A nanobody against a bacterial HicB-like antitoxin

The target is a bacterial HicB-like antitoxin domain-containing protein: MKYEMIIYWSEDDQAFIVEVPDLPGCISDGATYEEAVRNAQEAMAAWIEVARELGREIPQPTTRLLSA

The starting nanobody, numbered sequentially along its chain, is: EVQLVESGGGVVQPGRSLRLSCAASGFSVSDYEMHWVRQAPGKGLEWIGNIEEDGSTYYNPSLKSLVTISRDDSTNTLYLQMNSLRAEDTAIYYCARLVEDPSEEYDVGGYQTSWGKGTLVTVSS

Co-folded model of the target and the binder:
Amino acid sequence: MKYEMIIYWSEDDQAFIVEVPDLPGCISDGATYEEAVRNAQEAMAAWIEVARELGREIPQPTTRLLSA
Amino acid sequence: EVQLVESGGGVVQPGRSLRLSCAASGFSVSDYEMHWVRQAPGKGLEWIGNIEEDGSTYYNPSLKSLVTISRDDSTNTLYLQMNSLRAEDTAIYYCARLVEDPSEEYDVGGYQTSWGKGTLVTVSS
Repeated sequence: MKYEMIIYWSEDDQAFIVEVPDLPGCISDGATYEEAVRNAQEAMAAWIEVARELGREIPQPTTRLLSA
Repeated sequence: EVQLVESGGGVVQPGRSLRLSCAASGFSVSDYEMHWVRQAPGKGLEWIGNIEEDGSTYYNPSLKSLVTISRDDSTNTLYLQMNSLRAEDTAIYYCARLVEDPSEEYDVGGYQTSWGKGTLVTVSS
């Protein structure tokens, strides 16, 4: 998977949150960076497979270019 | 034949609780990662959470305080408990079994999936 992940600490949840901007509604968390990323990968897989089965278009990963 | 049948949906008032069921056949729910996903009418998808083979559960943090996933191995049934329901929880709720495709071990697109038809939950006063 090549989707961007945004990871940040949430004081309210006392956990690291992972958002996947290209997959709206695909959000997970974990007690560590590693757990949060693992959970996000599983959540992305489930999200994508549901979207495919419903005949919805799968968003393409955003291509990020480094600034000059 | 692998089948998943969701049930328990219906019209409920805001603030109430509802438990959805996903009856599985053709496999044991304890042998696979089982997931819940929902789609609100006219909106995108939202991953709710999963229960792993060892019973560990993980949730979408925006829903974590409202939902609980469990399973009953003796009835081969997956559950989604939802509390303090709001109008925004109106959606079709799907359960899914995810299995990595051995031939595509490193690719998310290599999963095999099995679906129910979904169960509609309408939260309306």

Nothing here is measured; all structures and outcomes are computed predictions.

In round 1, our model suggests that Leu98→Asp with Tyr111→Trp greatly hinders recognition of the target. In the starting design, the first incumbent, both CDR3 residues rest on Ala45 in a target helix. The variant cannot be placed reliably. A carboxylate may suit that nonpolar spot poorly, or tryptophan may be too large, but the two effects cannot be separated.

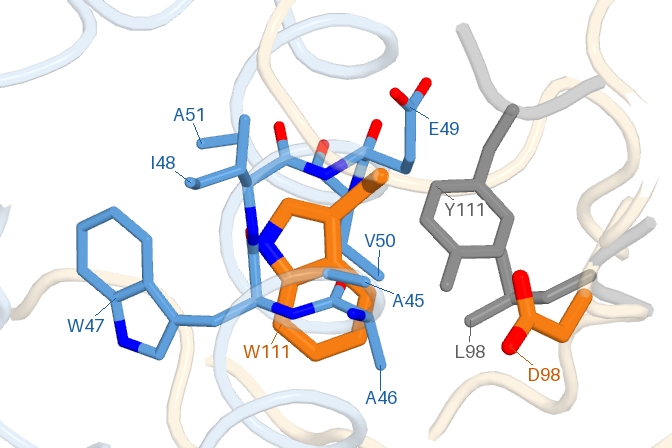
Leu98→Asp and Tyr111→Trp laid onto the earlier pose near target Ala45 and Glu49, with old side chains gray, new ones orange and target residues blue. These views use one predicted model apiece and draw its polar contacts as dashes; some don't hold up in repeat predictions, and the text doesn't count them.

Round 2 makes Tyr59→Met and Gly109→Pro. Judged against the incumbent, the variant's predicted hold is looser. Tyr59 in CDR2 only grazes target Ser28 and Asp29, and Gly109 in CDR3 has no lasting contact. With no dependable model of the new complex, the contacts leave the loss unexplained.

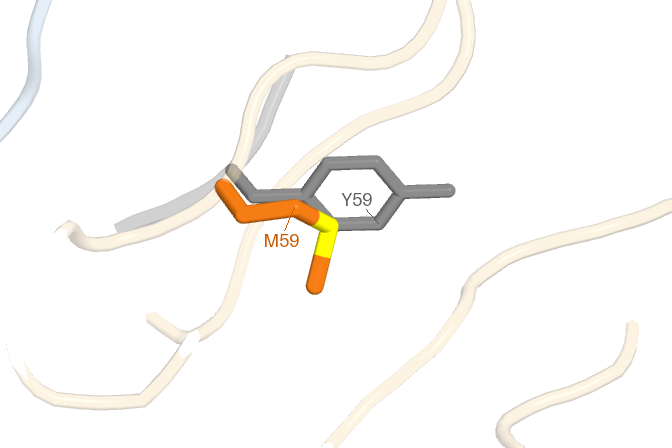
Tyr59→Met, with no target residue near enough to draw.

In round 3, His35→Arg is expected to leave the binder holding the target far less tightly. His35 in CDR1 fits against target Glu42 and Ala46, while the variant finds no convincing placement. Arginine could complement the glutamate's charge, but it is probably too long for this space.

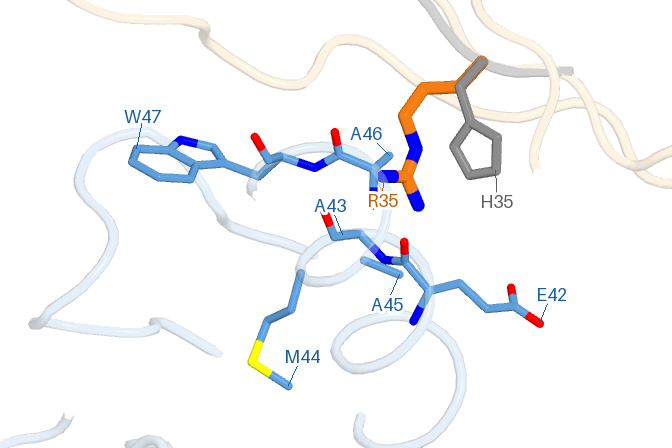
His35→Arg laid onto the earlier pose near target Glu42 and Ala46.

Round 4 changes the binder by Gly109→Leu, and predicted binding is impaired. The glycine has no steady partner to lose, and the variant's position is uncertain. The cause may lie in how leucine affects the shape of CDR3.

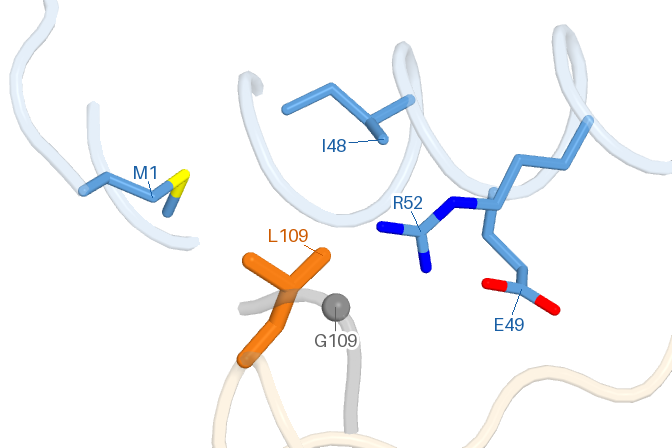
Gly109→Leu with target Met1, Ile48, Glu49 and Arg52.

Round 5 pairs Gly109→Ile with Tyr111→Arg: computed affinity is greatly diminished. No trustworthy complex emerges. The pair puts another nonpolar side chain at position 109 and replaces the ring lying on target Ala45 with a charged group, and either could contribute.

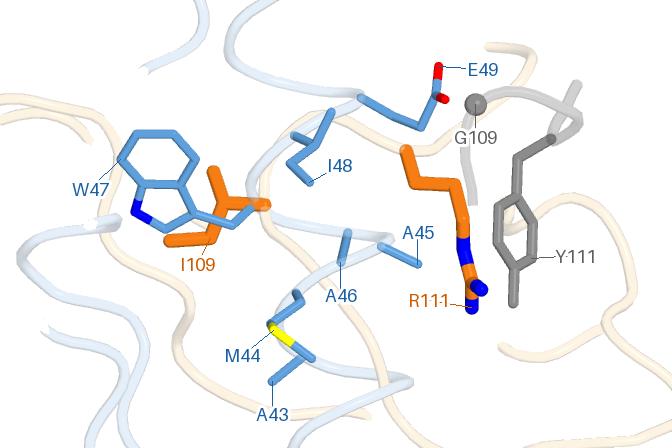
Gly109→Ile and Tyr111→Arg laid onto the earlier pose near target Ala45 and Ile48.

In round 6, our model suggests that Glu33→Ser enhances recognition. Glu33 in CDR1 presses against target Glu42, bringing two negative charges together. Serine offers that carboxylate a hydrogen bond instead, plausibly turning repulsion into attraction. Elsewhere, binder His35 gains a hydrogen bond to the same glutamate, binder Tyr59 a backbone hydrogen bond with target Asp29, and binder Asp107 a salt bridge with target Arg52, while binder Pro61 leaves target Asp29. Ser33 is carried forward in the new incumbent.

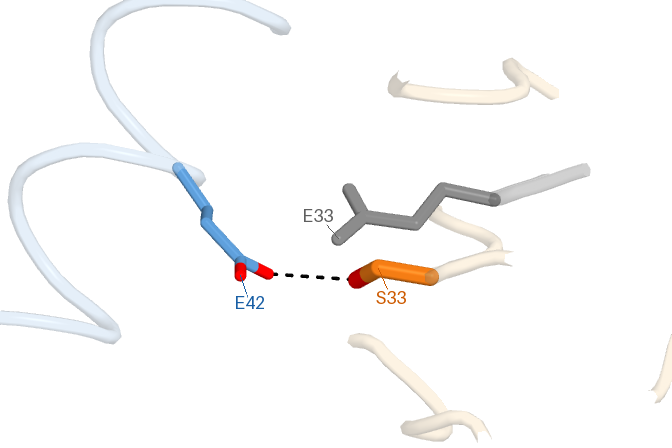
Glu33→Ser beside target Glu42.

In round 7, the Gly109→Asp variant's modelled hold is neither firmer nor looser than the incumbent's. Neither residue engages the target steadily. The new bonds from binder Tyr59 and Asp107 disappear, as does the contact of binder Val108 with target Ala45, which suggests that they contribute little. The change is not kept.

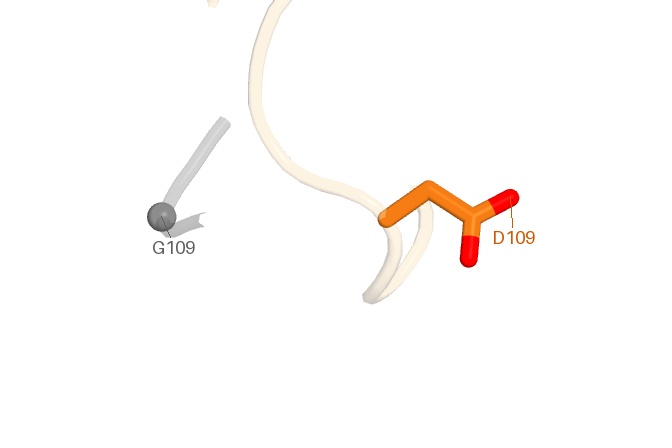
Gly109→Asp with the old binder laid onto the new pose and no target residue near enough to draw.

In round 8, Ser33→Gly with Tyr111→Phe is predicted to leave binding about as tight. Glycine gives up the hydrogen bond to target Glu42. Phenylalanine still covers target Glu42 and Ala45, though no longer Gln41, and binder Tyr59 loses its backbone bond. Removing the acid at position 33 may therefore have mattered more than adding a hydroxyl. The incumbent stays.

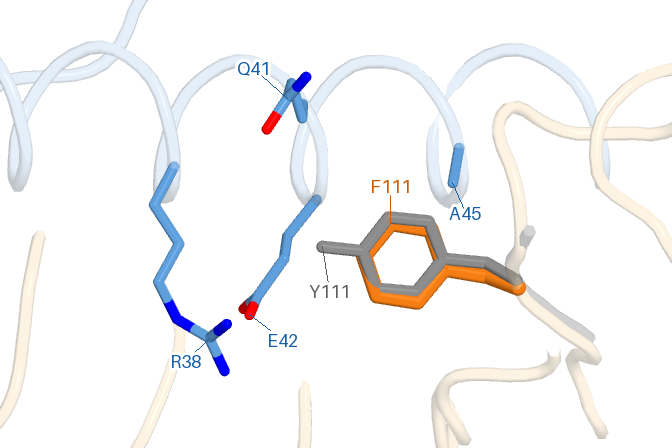
Tyr111→Phe with target Arg38, Gln41, Glu42 and Ala45.

Round 9 changes the binder by Asn50→Asp, and a predicted impairment follows. Asn50 in CDR2 hydrogen-bonds to target Glu42. Aspartate has nearly the same shape but replaces the donor with a negative charge beside that glutamate, so repulsion is the likely cause. Hydrogen bonds from binder His35, Gln39 and Tyr59 are lost too.

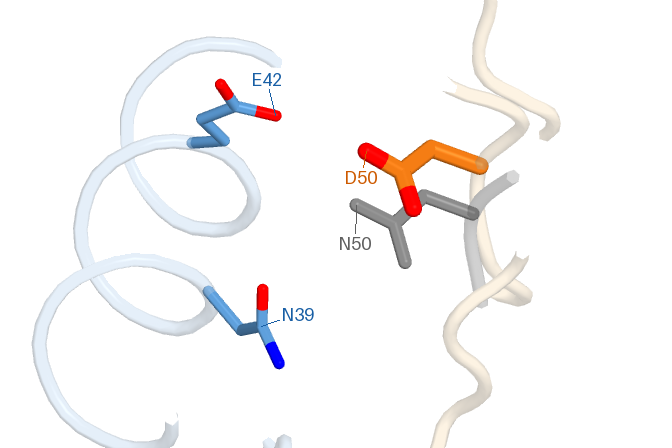
Asn50→Asp with target Asn39 and Glu42.

Round 10 combines Tyr58→Ser and Leu98→Lys: predicted affinity falls far below the incumbent's. Tyr58 in CDR2 lies across target Asp29, Gly30 and Asn39, and Leu98 against target Glu42 and Ala46. The variant has no well-defined bound arrangement. Losing the broad ring could be responsible, as could bringing a charge into the leucine's place.

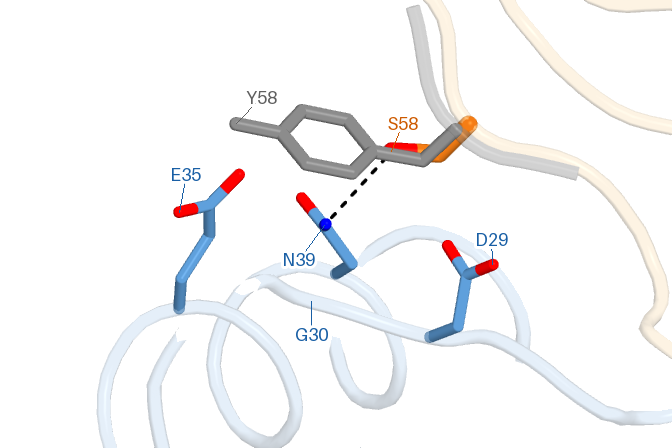
Tyr58→Ser with target Asp29, Gly30, Glu35 and Asn39.

In round 11, our model suggests that Tyr111→Asn severely hinders recognition. The tyrosine spans target Gln41, Glu42 and Ala45, and without it the binder cannot be positioned with confidence. This incumbent seems to depend on ring packing that a short amide cannot supply.

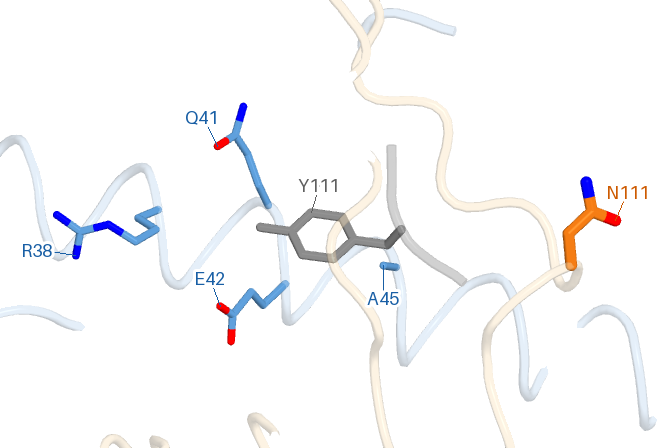
Tyr111→Asn laid onto the earlier pose near target Gln41, Glu42 and Ala45.

Round 12 makes Ser33→Lys and Tyr111→Arg. Judged against the incumbent, the computed hold is much looser. The serine bonded to target Glu42 and the ring on target Ala45 are both gone, and the new contacts cannot be determined. Simply adding positive charge around Glu42 appears insufficient.

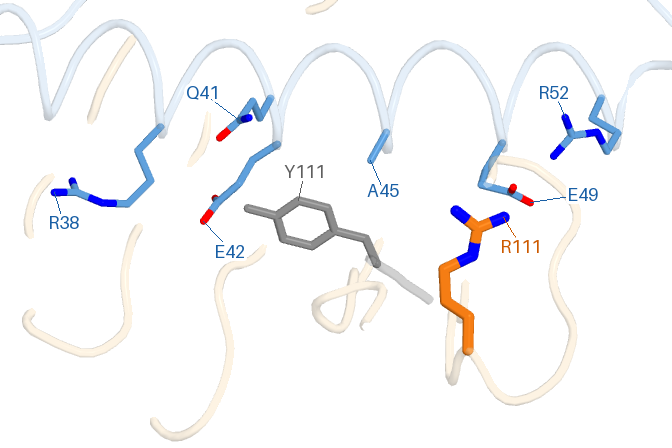
Tyr111→Arg laid onto the earlier pose near target Glu42, Ala45 and Glu49.

In round 13, Glu52→Lys with Tyr111→Asn is expected to leave the binder holding the target more tightly. Glu52 in CDR2 is another acid near target Glu42, and lysine replaces that like-charge pairing with a salt bridge, although it sits near the positive target Arg38. Asn111 makes no lasting contact, and bonds from binder Gln39, Tyr59 and Asp107 lapse.

Because Tyr111→Asn alone does great harm on the same incumbent, the gain points to Lys52. Presumably the ring becomes dispensable once the charges at Glu42 are complementary. Both changes pass into the new incumbent.

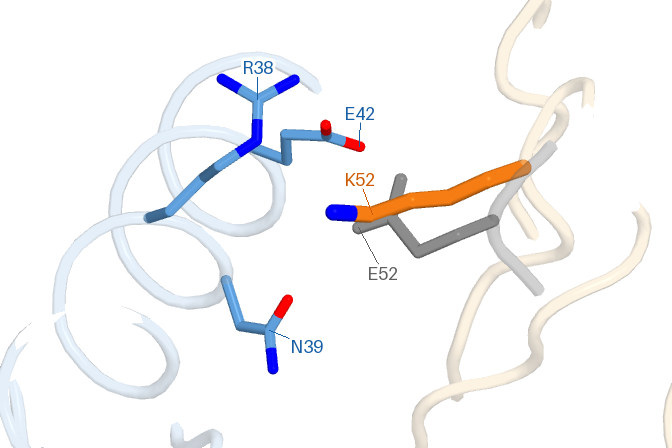
Glu52→Lys with target Arg38, Asn39 and Glu42.

Round 14 changes the binder by Tyr58→Phe and Gln112→Asp, with no net effect on predicted binding. Phenylalanine rests on target Glu35 and Asn39 as tyrosine does, suggesting that the hydroxyl is unnecessary. Position 112 in CDR3 has no regular partner in either form. Neither change is kept.

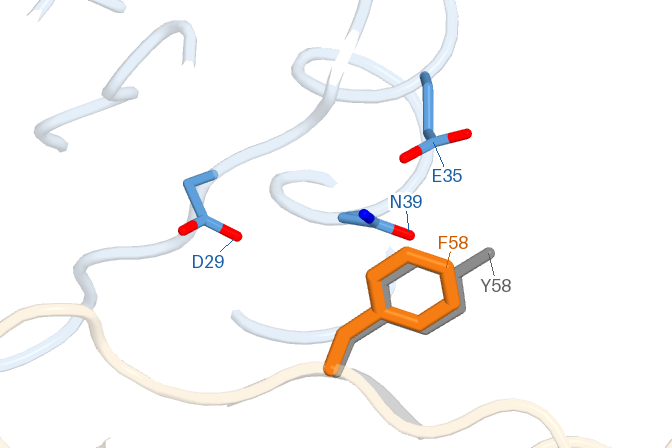
Tyr58→Phe with target Asp29, Glu35 and Asn39.

Round 15 pairs Tyr58→Leu with Ser114→Ile: modelled affinity is sharply diminished, and no reliable complex is found. Ser114 in CDR3 has no steady contact in the incumbent, so the loss of a flat ring against target Glu35 and Asn39 is a plausible cause. An effect of isoleucine on the loop cannot be excluded.

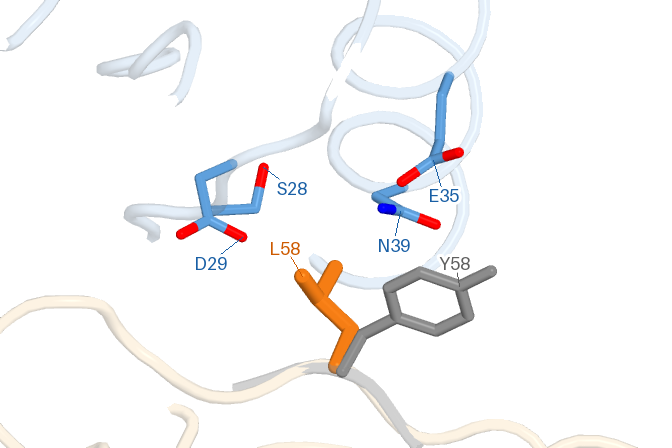
Tyr58→Leu laid onto the earlier pose near target Asp29, Glu35 and Asn39.

In round 16, our model suggests that Leu98→Ser hinders recognition. Leucine lies against target Glu42 and Ala45, whereas the smaller serine keeps neither contact. Binder Tyr58 gains a hydrogen bond to target Glu35, but this apparently does not repay the lost nonpolar packing.

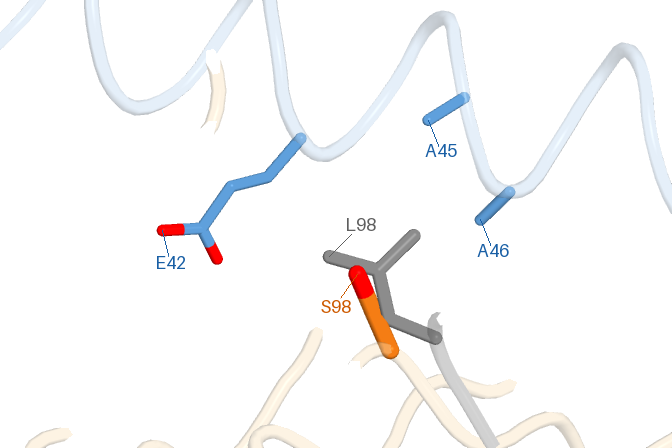
Leu98→Ser with target Glu42, Ala45 and Ala46.

Round 17 makes Lys52→Arg and Gly109→Asp. Judged against the incumbent, the predicted hold is firmer. Arginine retains the salt bridge with target Glu42, adds a hydrogen bond to target Asn39 and lies against target Arg38 despite their shared charge. Its flat guanidinium group, with several donors, is suited to serving multiple partners. Binder Gln39 regains its hydrogen bond to target Arg56, while binder Glu105 comes near the like-charged target Glu49.

Asp109 has no steady contact and is neutral by itself in round 7, so arginine is the likelier contributor, though it is not tested alone. Both changes are carried forward.

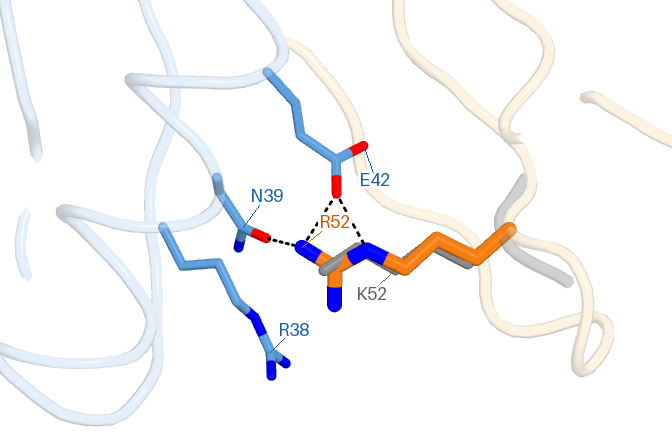
Lys52→Arg with target Arg38, Asn39 and Glu42.

In round 18, His35→Arg with Arg52→Tyr is predicted to leave binding far weaker, and the variant has no credible placement. Tyrosine cannot keep the salt bridge to target Glu42, and the histidine that fits against target Glu42 and Ala46 is gone. Since His35→Arg is very damaging alone in round 3, the tyrosine's share is unknown.

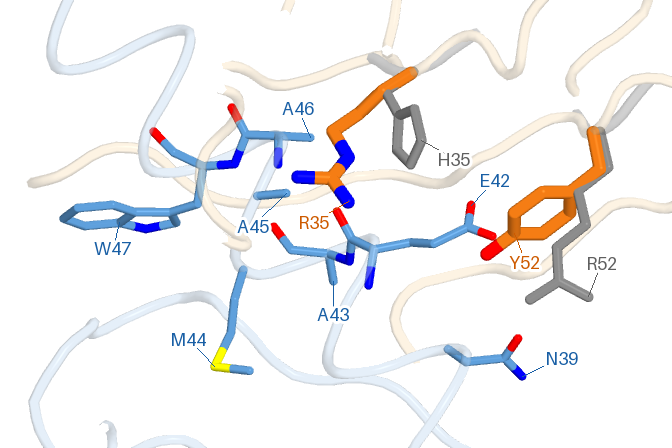
His35→Arg and Arg52→Tyr laid onto the earlier pose near target Asn39, Glu42 and Ala46.

The best design overall is that of round 17, which differs from the start by Glu33→Ser, Glu52→Arg, Gly109→Asp and Tyr111→Asn. It is predicted to bind far better than the start, with moderate confidence in the modelled interface. Its sequence is: EVQLVESGGGVVQPGRSLRLSCAASGFSVSDYSMHWVRQAPGKGLEWIGNIREDGSTYYNPSLKSLVTISRDDSTNTLYLQMNSLRAEDTAIYYCARLVEDPSEEYDVDGNQTSWGKGTLVTVSS

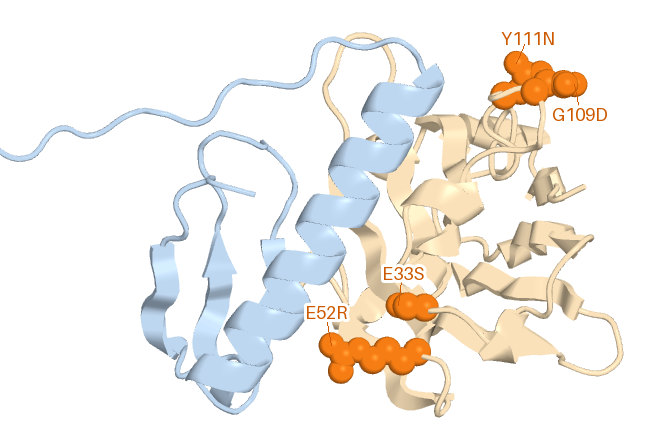
The whole final complex, with the target pale blue, the binder pale orange and the side chains that differ from the start as orange spheres.

Above all, the predictions favor a binder that complements target Glu42. They prefer a small neutral residue at binder position 33, histidine over arginine at 35, asparagine over aspartate at 50, and a positive side chain at 52, probably best arginine. Around this cluster they favor leucine at 98 against target Ala45 and, less certainly, an aromatic ring at 58 against target Glu35 and Asn39. Tyrosine or phenylalanine at 111 appears important while position 52 is acidic, but dispensable once it is positive.

The binder's framework, untested here, carries much of the remaining modelled interface. Val37, Leu45 and Tyr94 cover the nonpolar patch around target Val50, binder Trp47 and Pro61 meet the target strand at Ile27 and Ser28, and binder Lys64 pairs with target Asp29. The predictions argue against acids facing target Glu42, arginine at binder position 35, small polar or charged residues at 98, and bulky nonpolar residues at 109.